# Substitutions in a minibinder against a coiled coil domain-containing protein

The target is a coiled coil domain-containing protein from unclassified Deltaproteobacteria.

Target sequence: MSKPEVHIGKMETQLKQWGAKLDEFVTKAEGVGAEVKEDYCKQIEFLKAKHKVVQTKLDEFKVASGKEWETFKTGVEDTWNDLEVAFKKLTK

Starting binder: SDAEELVEARFDAPMNALDPSLEAGDRVLTTLIKGLERQVKKNKDSPLITDVLDALLGAFKPMRKLVRQMIKAEANN

Structure prediction before any mutation:
């Protein structure tokens, strides 16, 4: 349950969730012209392709490393802790 | 166990509870990108780590750019 890949899987999930949130914003946007919405949809498809690249590299890294994986996990966790603090301030 | 999964879900909770506003998204993504860039500098001698970090930045930076474009589009009506 507290395996290294759980924290990295959470990062990957966040990329998916942000993609879905952007789709939701485009769908609900009012006063935005059809051409602008189409351009946003194309950019979101591009981001989904980037997300697949990240998935592949994370899977390969999890298999290939030991100590470097532990260093990477610590850096990711520190980044997410900073993000939690910043997000808490924004939602007050 | 279920308790351990709830603790790990809490690690993601700020992102899951993210305000749908585009400006909040910009600030969250900016913080994330800065943290990842710090990790690139800390790990510059590890091609494995920097390759993964660059891939993450390569996804998050265009995402923030899109968020900023959408903010400008709303401001212009």
């Amino acid at each position: 349950m507290s395996k290294p890949e759980v924290h990295i899987g959470k990062m990957e999930t966040q990329l998916k969730q942000w993609g879905a949130k952007l789709d939701e914003f485009v769908t609900k946007a009012e006063g935005v012209g059809a051409e602008v919405k189409e351009d946003y949809c194309k950019q979101i498809e591009f981001l989904k392709a980037k997300h697949k690249v990240v998935q592949t590299k994370l899977d390969e890294f999890k298999v290939a490393s030991g100590k470097e994986w532990e260093t990477f996990k610590t850096g990711v966790e520190d980044t997410w802790n900073d993000l939690e603090v910043a997000f808490k301030k924004l939602t007050k | 166990s279920d308790a351990e999964e709830l603790v790990e879900a809490r690690f993601d909770a700020p992102m899951n509870a993210l305000d749908p506003s585009l400006e909040a998204g910009d600030r969250v993504l900016t913080t994330l990108i800065k943290g990842l860039e710090r990790q690139v500098k800390k790990n510059k001698d590890s091609p494995l780590i920097t390759d993964v970090l660059d891939a993450l930045l390569g996804a998050f930076k265009p995402m923030r750019k899109l968020v900023r474009q959408m903010i400008k589009a709303e401001a212009n009506n």

All structures and effects on binding described here are computer predictions, not laboratory measurements.

## D51Y+P62M+Q69M

What do three substitutions in the binder's helix 3 do? They are predicted to impair binding. Neither design can be placed reliably on the target, so contacts offer no explanation. The starting binder remains the template, the best design so far, from which the next mutant is made.

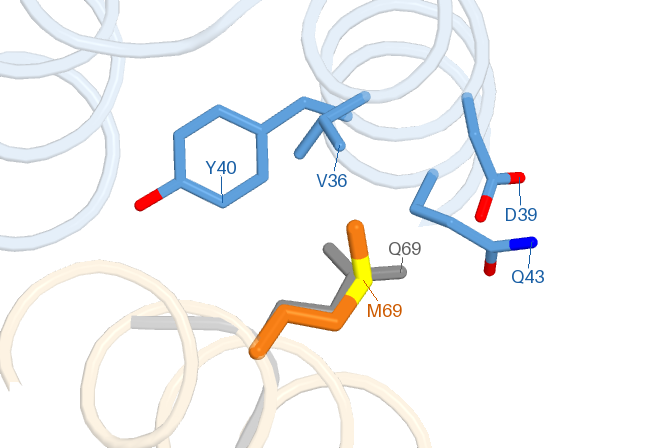
Q69M near target D39, Y40 and Q43, with the old binder overlaid on the new pose (old side chain gray, new orange, target residues blue). Dashes in these pictures mark polar contacts in a single prediction; the text goes by what most predictions agree on, which may be fewer bonds.

## T31I

What if isoleucine replaces threonine in helix 2? This is predicted to improve binding. The binder now has a credible pose, with I31 against target D82 and L83. A larger, wholly nonpolar side chain probably suits the leucine and the carbon portion of the aspartate. T31I enters the template.

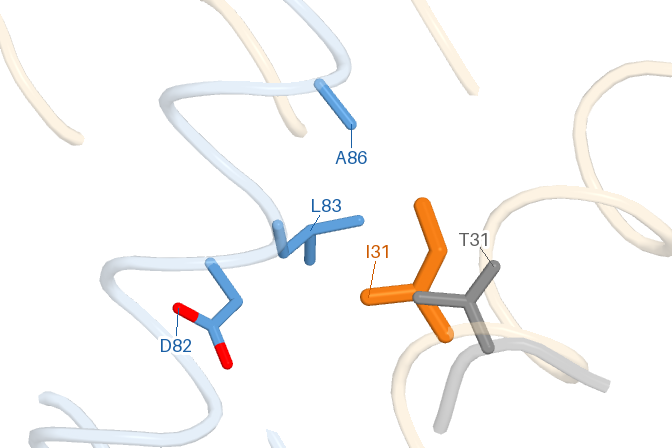
T31I with target D82, L83 and A86.

## L36P+V52H+A59I

How does the binder respond to changes at three nonpolar positions? Predicted binding is severely impaired. In the template, V52 nestles among target L58, F61 and F72, A59 meets target L15 and K50, and L36 grazes target M11 and T79. The mutant has no dependable pose and is dropped. Proline may disrupt helix 2, or polar histidine may fit the hydrophobic patch poorly, but neither is tested alone.

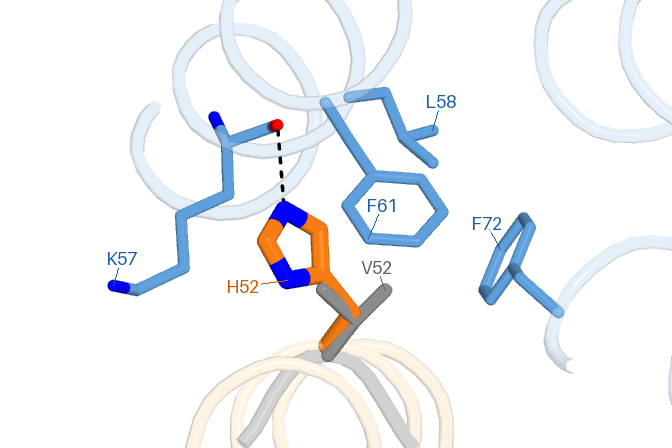
V52H with target K57, L58, F61 and F72.

## R10M+L22K+N77Q

What follows from removing one positive charge, adding another and lengthening the terminal side chain? A large improvement in binding is predicted. Binder R10 has no lasting contact, whereas M10 lies against target V76, T79 and W80, a surface suited to a flexible, nonpolar chain. Binder position 22 trades a glancing contact with target L22 for packing against F25, and binder Q77 gains a hydrogen bond to the backbone of target G31.

The pose also shifts: binder A3 gains target W69, F72 and K73, while binder P14, M15 and A59 lose target F87, Q14 and L15, respectively. The credit cannot be divided, and all three substitutions carry forward.

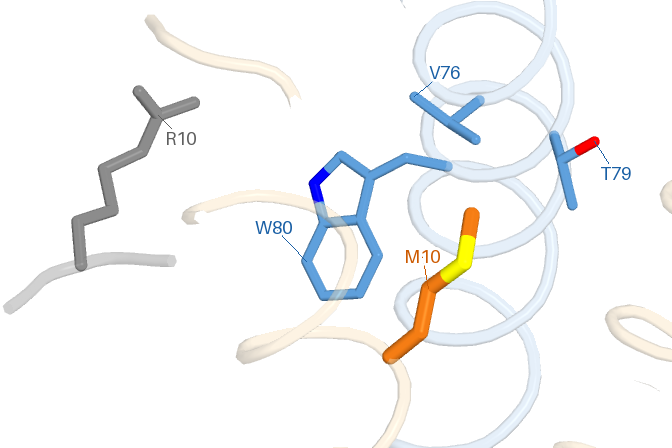
R10M with target V76, T79 and W80, the old binder overlaid on the new pose.

## A3G+E4D+V52T

Does it matter if two side chains shorten and a third turns polar? Predicted binding stays about the same. Binder G3 loses most of alanine's packing, D4 keeps the salt bridge to target K62, and T52 retains target F61 and F72 but not K57 or L58. New hydrogen bonds from binder E8 to target H51 and Q55 may offset the losses, which include binder D51's salt bridge. The template stands.

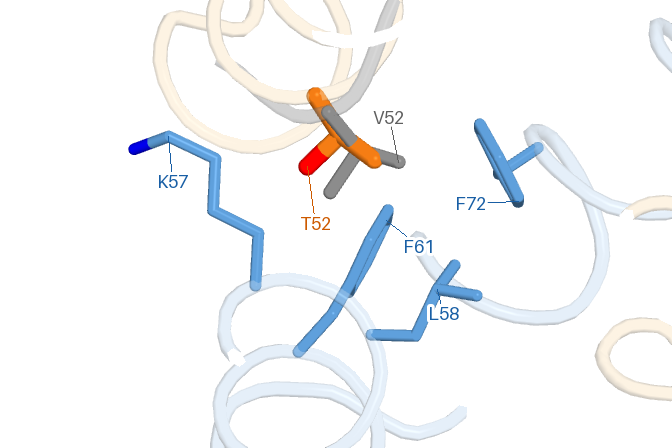
V52T with target K57, L58, F61 and F72.

## A9M+N16D+L32I+Q77N

How do these four scattered substitutions fare? They are predicted to impair binding greatly and are discarded. Binder positions 9 and 32 still meet target W80 and L83, respectively, while D16 loses a faint contact with target K21. The shorter binder N77 gives up the hydrogen bond to target G31, which may contribute, though these modest changes hardly explain so large a decline.

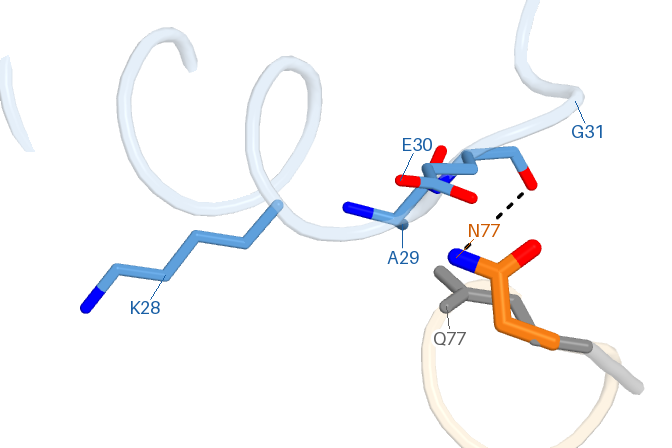
Q77N with target A29, E30 and G31, the old binder overlaid on the new pose.

## M15Y

What does tyrosine do in place of this helix 1 methionine? It impairs predicted binding. Binder M15 touches target W18, K21 and L22, but Y15 keeps only K21. A rigid ring probably follows this surface less well than a flexible chain, and M15 stays.

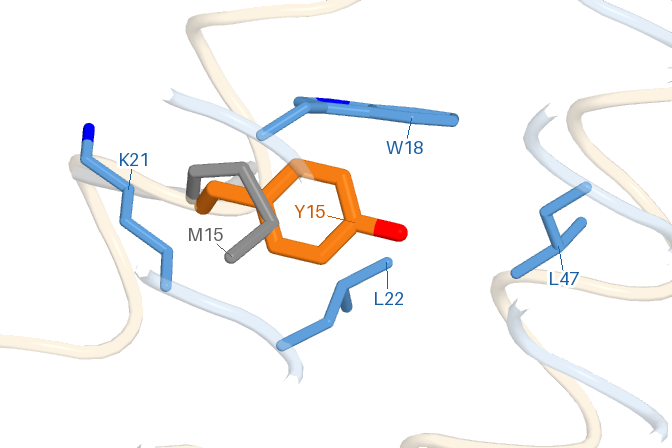
M15Y with target W18, K21 and L22.

## E4L+F11M+A17E+G58S

What comes of three substitutions in helix 1 and one in helix 3? The mutant is predicted to bind far more weakly and is set aside. In the template, E4 forms a salt bridge with target K62, and F11 rests against target W18, H51 and V54. Losing the charge or the ring could matter, but the new pose is too uncertain to tell.

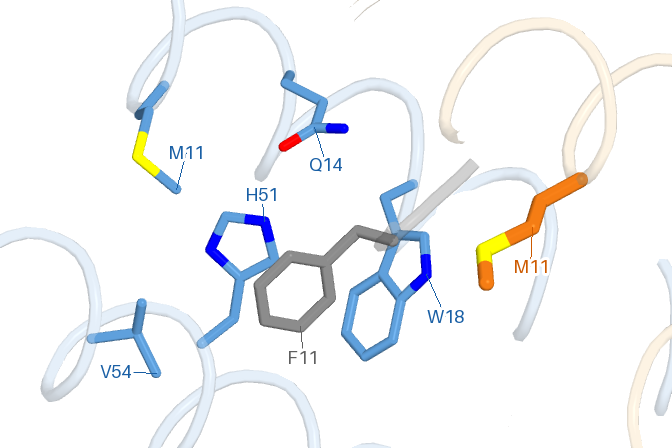
F11M with target W18, H51 and V54, the mutant overlaid on the earlier pose.

## A9K+P20E+A24L+A59V

What happens when three alanines grow and a proline becomes glutamate? Binding is predicted to improve. Binder L24 newly reaches target L90, and V59 adds target W18 to its contact with K50. Binder position 9 stays against target W80, while position 20 still has no stable partner. Added hydrophobic packing is a plausible cause, although no substitution is isolated. All four join the template.

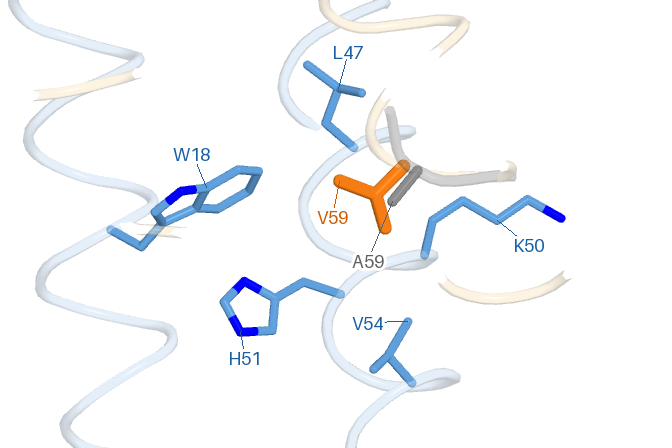
A59V with target W18, K50 and V54.

## D51E

Does length matter when the charge stays the same? Here the longer side chain is predicted to impair binding. Binder E51 keeps the salt bridge to target K57 but no longer packs against it. Binder L48 and A55 also lose target E68 and K57, respectively. Aspartate seems to permit a closer fit and is retained.

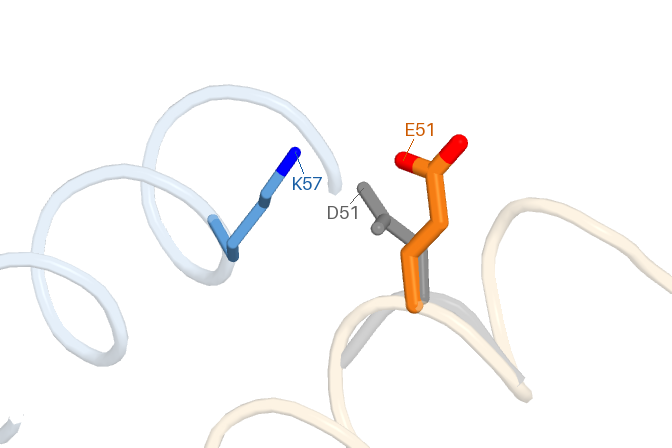
D51E with target K57.

## L6A

What is the effect of trimming this helix 1 leucine? Modelled binding is sharply impaired. Binder L6 spans target V76, E77 and W80, whereas A6 reaches only V76. The methyl group probably leaves a gap beside the tryptophan, and the template keeps L6.

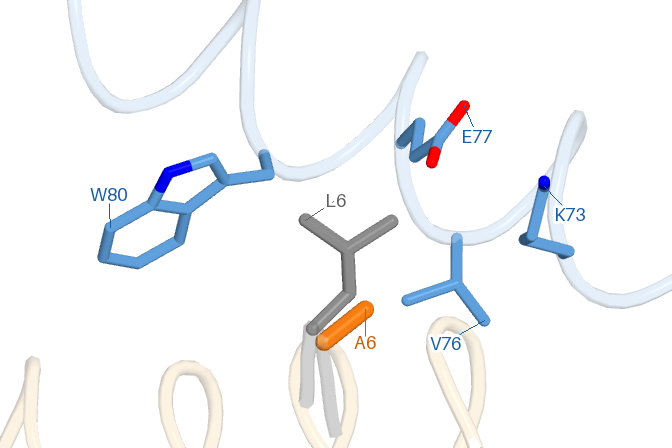
L6A with target V76, E77 and W80.

## V52A

And what of trimming a valine in helix 3? Little change in binding is predicted. Like threonine earlier, binder A52 loses target K57 and L58 but keeps F61 and F72, suggesting that contact with the rings suffices here. With nothing gained, V52 remains.

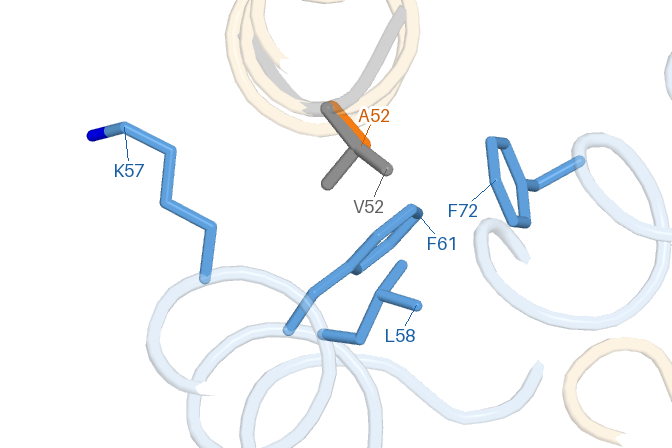
V52A with target K57, L58, F61 and F72.

## K9A+M15F+K22P+K34D

How does replacing three lysines and a methionine turn out? It is predicted to impair binding heavily, and the template is kept. Binder K9 ordinarily meets target W80, M15 meets target K21 and L22, and K22 meets target F25. The mutant cannot be positioned with confidence. Proline in helix 2, another ring at position 15 or the shift in charge could each contribute.

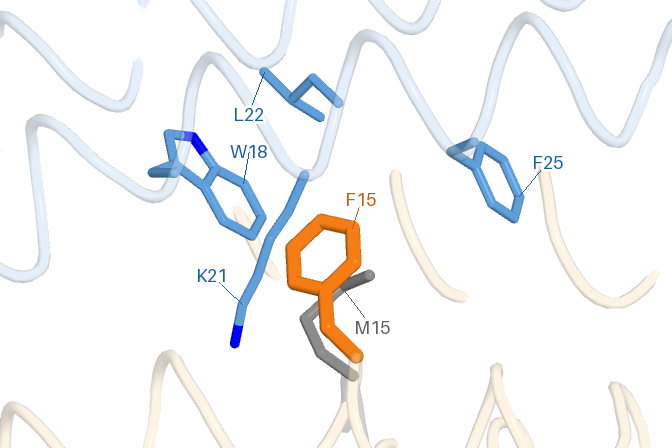
M15F with target W18, K21, L22 and F25.

## I49F

How does an aromatic ring compare with isoleucine in helix 3? The substitution is predicted to impair binding. Binder F49 keeps target F61, T71 and F72 but loses E68, which also loses its hydrogen bond from binder S46. Distant contacts both appear and vanish, suggesting that the bulky ring nudges the whole binder. I49 stays.

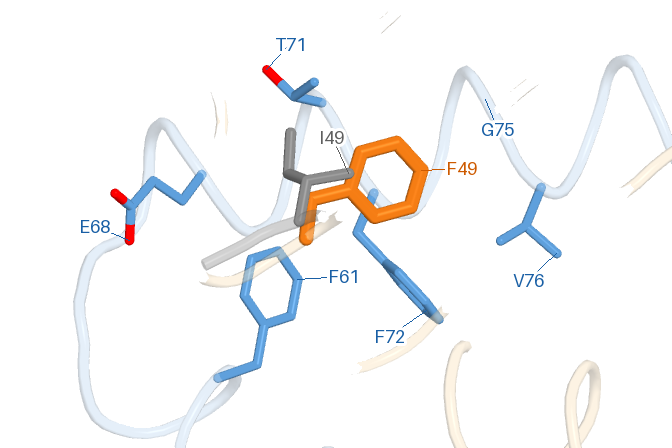
I49F with target F61, E68, T71 and F72.

## D51W+V52L+L56I

What do three closely spaced helix 3 substitutions bring? Together they impair predicted binding and are not adopted. Binder W51 touches target K57 but cannot form the salt bridge, while L52 and I56 keep their partners. Nearby, binder I49 loses target F72 and A55 loses target V54. Either the missing charge or the added bulk may be responsible.

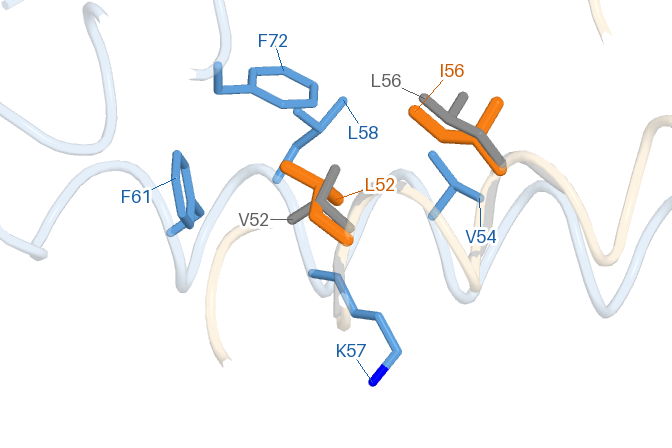
V52L+L56I with target V54, L58, F61 and F72.

## K9I+L24F+A55L

What if three contact positions receive bulky hydrophobic residues? A steep loss of binding is predicted, leaving the template unchanged. Binder K9 and L24 normally meet target W80 and L90, respectively, and A55 sits against target V54 and K57. Leucine might crowd that last site, but without a trustworthy pose the cause stays open.

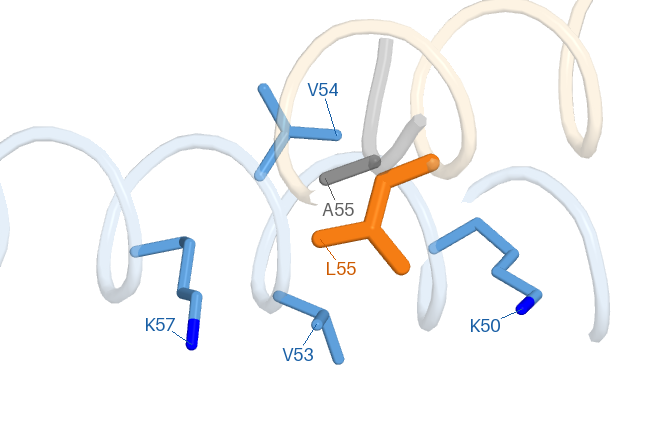
A55L with target V53, V54 and K57.

## E8R

What does reversing a charge in helix 1 do? Predicted binding is essentially unaffected. Binder E8 forms a salt bridge with target K10. R8 instead brings like charges together, but packs against target K10, M11 and Q14 and adds a backbone hydrogen bond with Q14. These effects may cancel, and the template keeps E8.

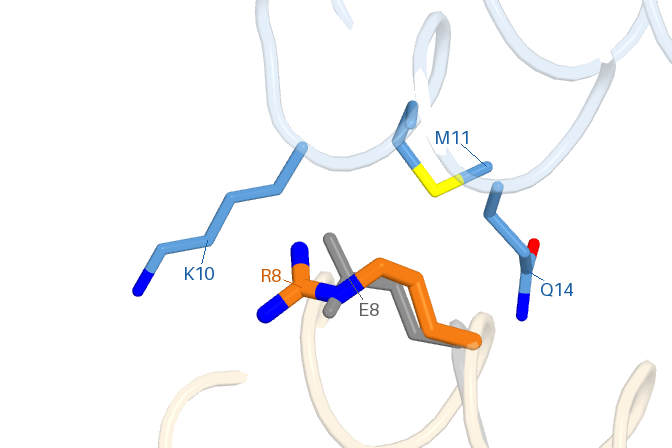
E8R with target K10, M11 and Q14.

## T31I+R10M+L22K+N77Q+A9K+P20E+A24L+A59V

The best design carries these eight substitutions. It has a confidently modelled interface and is predicted to bind far better than the starting binder.

Final binder: SDAEELVEKMFDAPMNALDESKELGDRVLTILIKGLERQVKKNKDSPLITDVLDALLGVFKPMRKLVRQMIKAEANQ

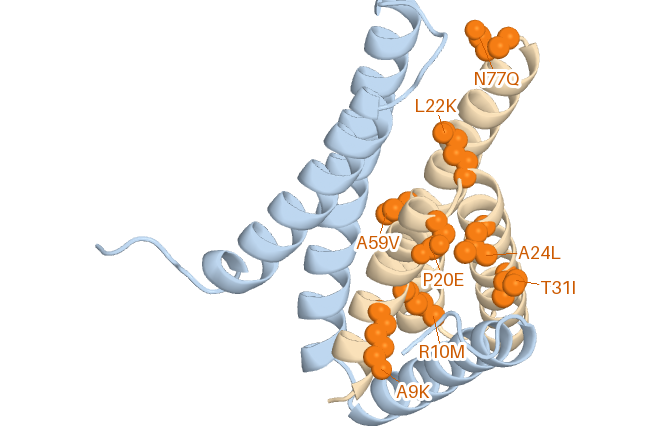
The final complex, with the target pale blue, the binder pale orange and side chains that differ from the start as orange spheres.

## What this target wants from a binder

The predictions favor fitted nonpolar side chains on all three binder helices. Single substitutions give the clearest support: L6 against target V76 and W80, flexible M15 against target K21 and L22, I31 against target D82 and L83, and I49 against target F61 and F72. They also favor short, acidic D51 beside target K57.

Binder M10, L24 and V59 add hydrophobic packing, K22 meets target F25, and Q77 hydrogen-bonds to target G31, though their support comes only from combined mutants. Binder position 52 tolerates alanine, and position 8 accepts either glutamate or arginine.

The predictions argue against shrinking binder L6, lengthening D51 or placing rings at positions 15 and 49. Less directly, they discourage prolines in helix 2. Added bulk appears useful only where it reaches more of the target without displacing existing contacts.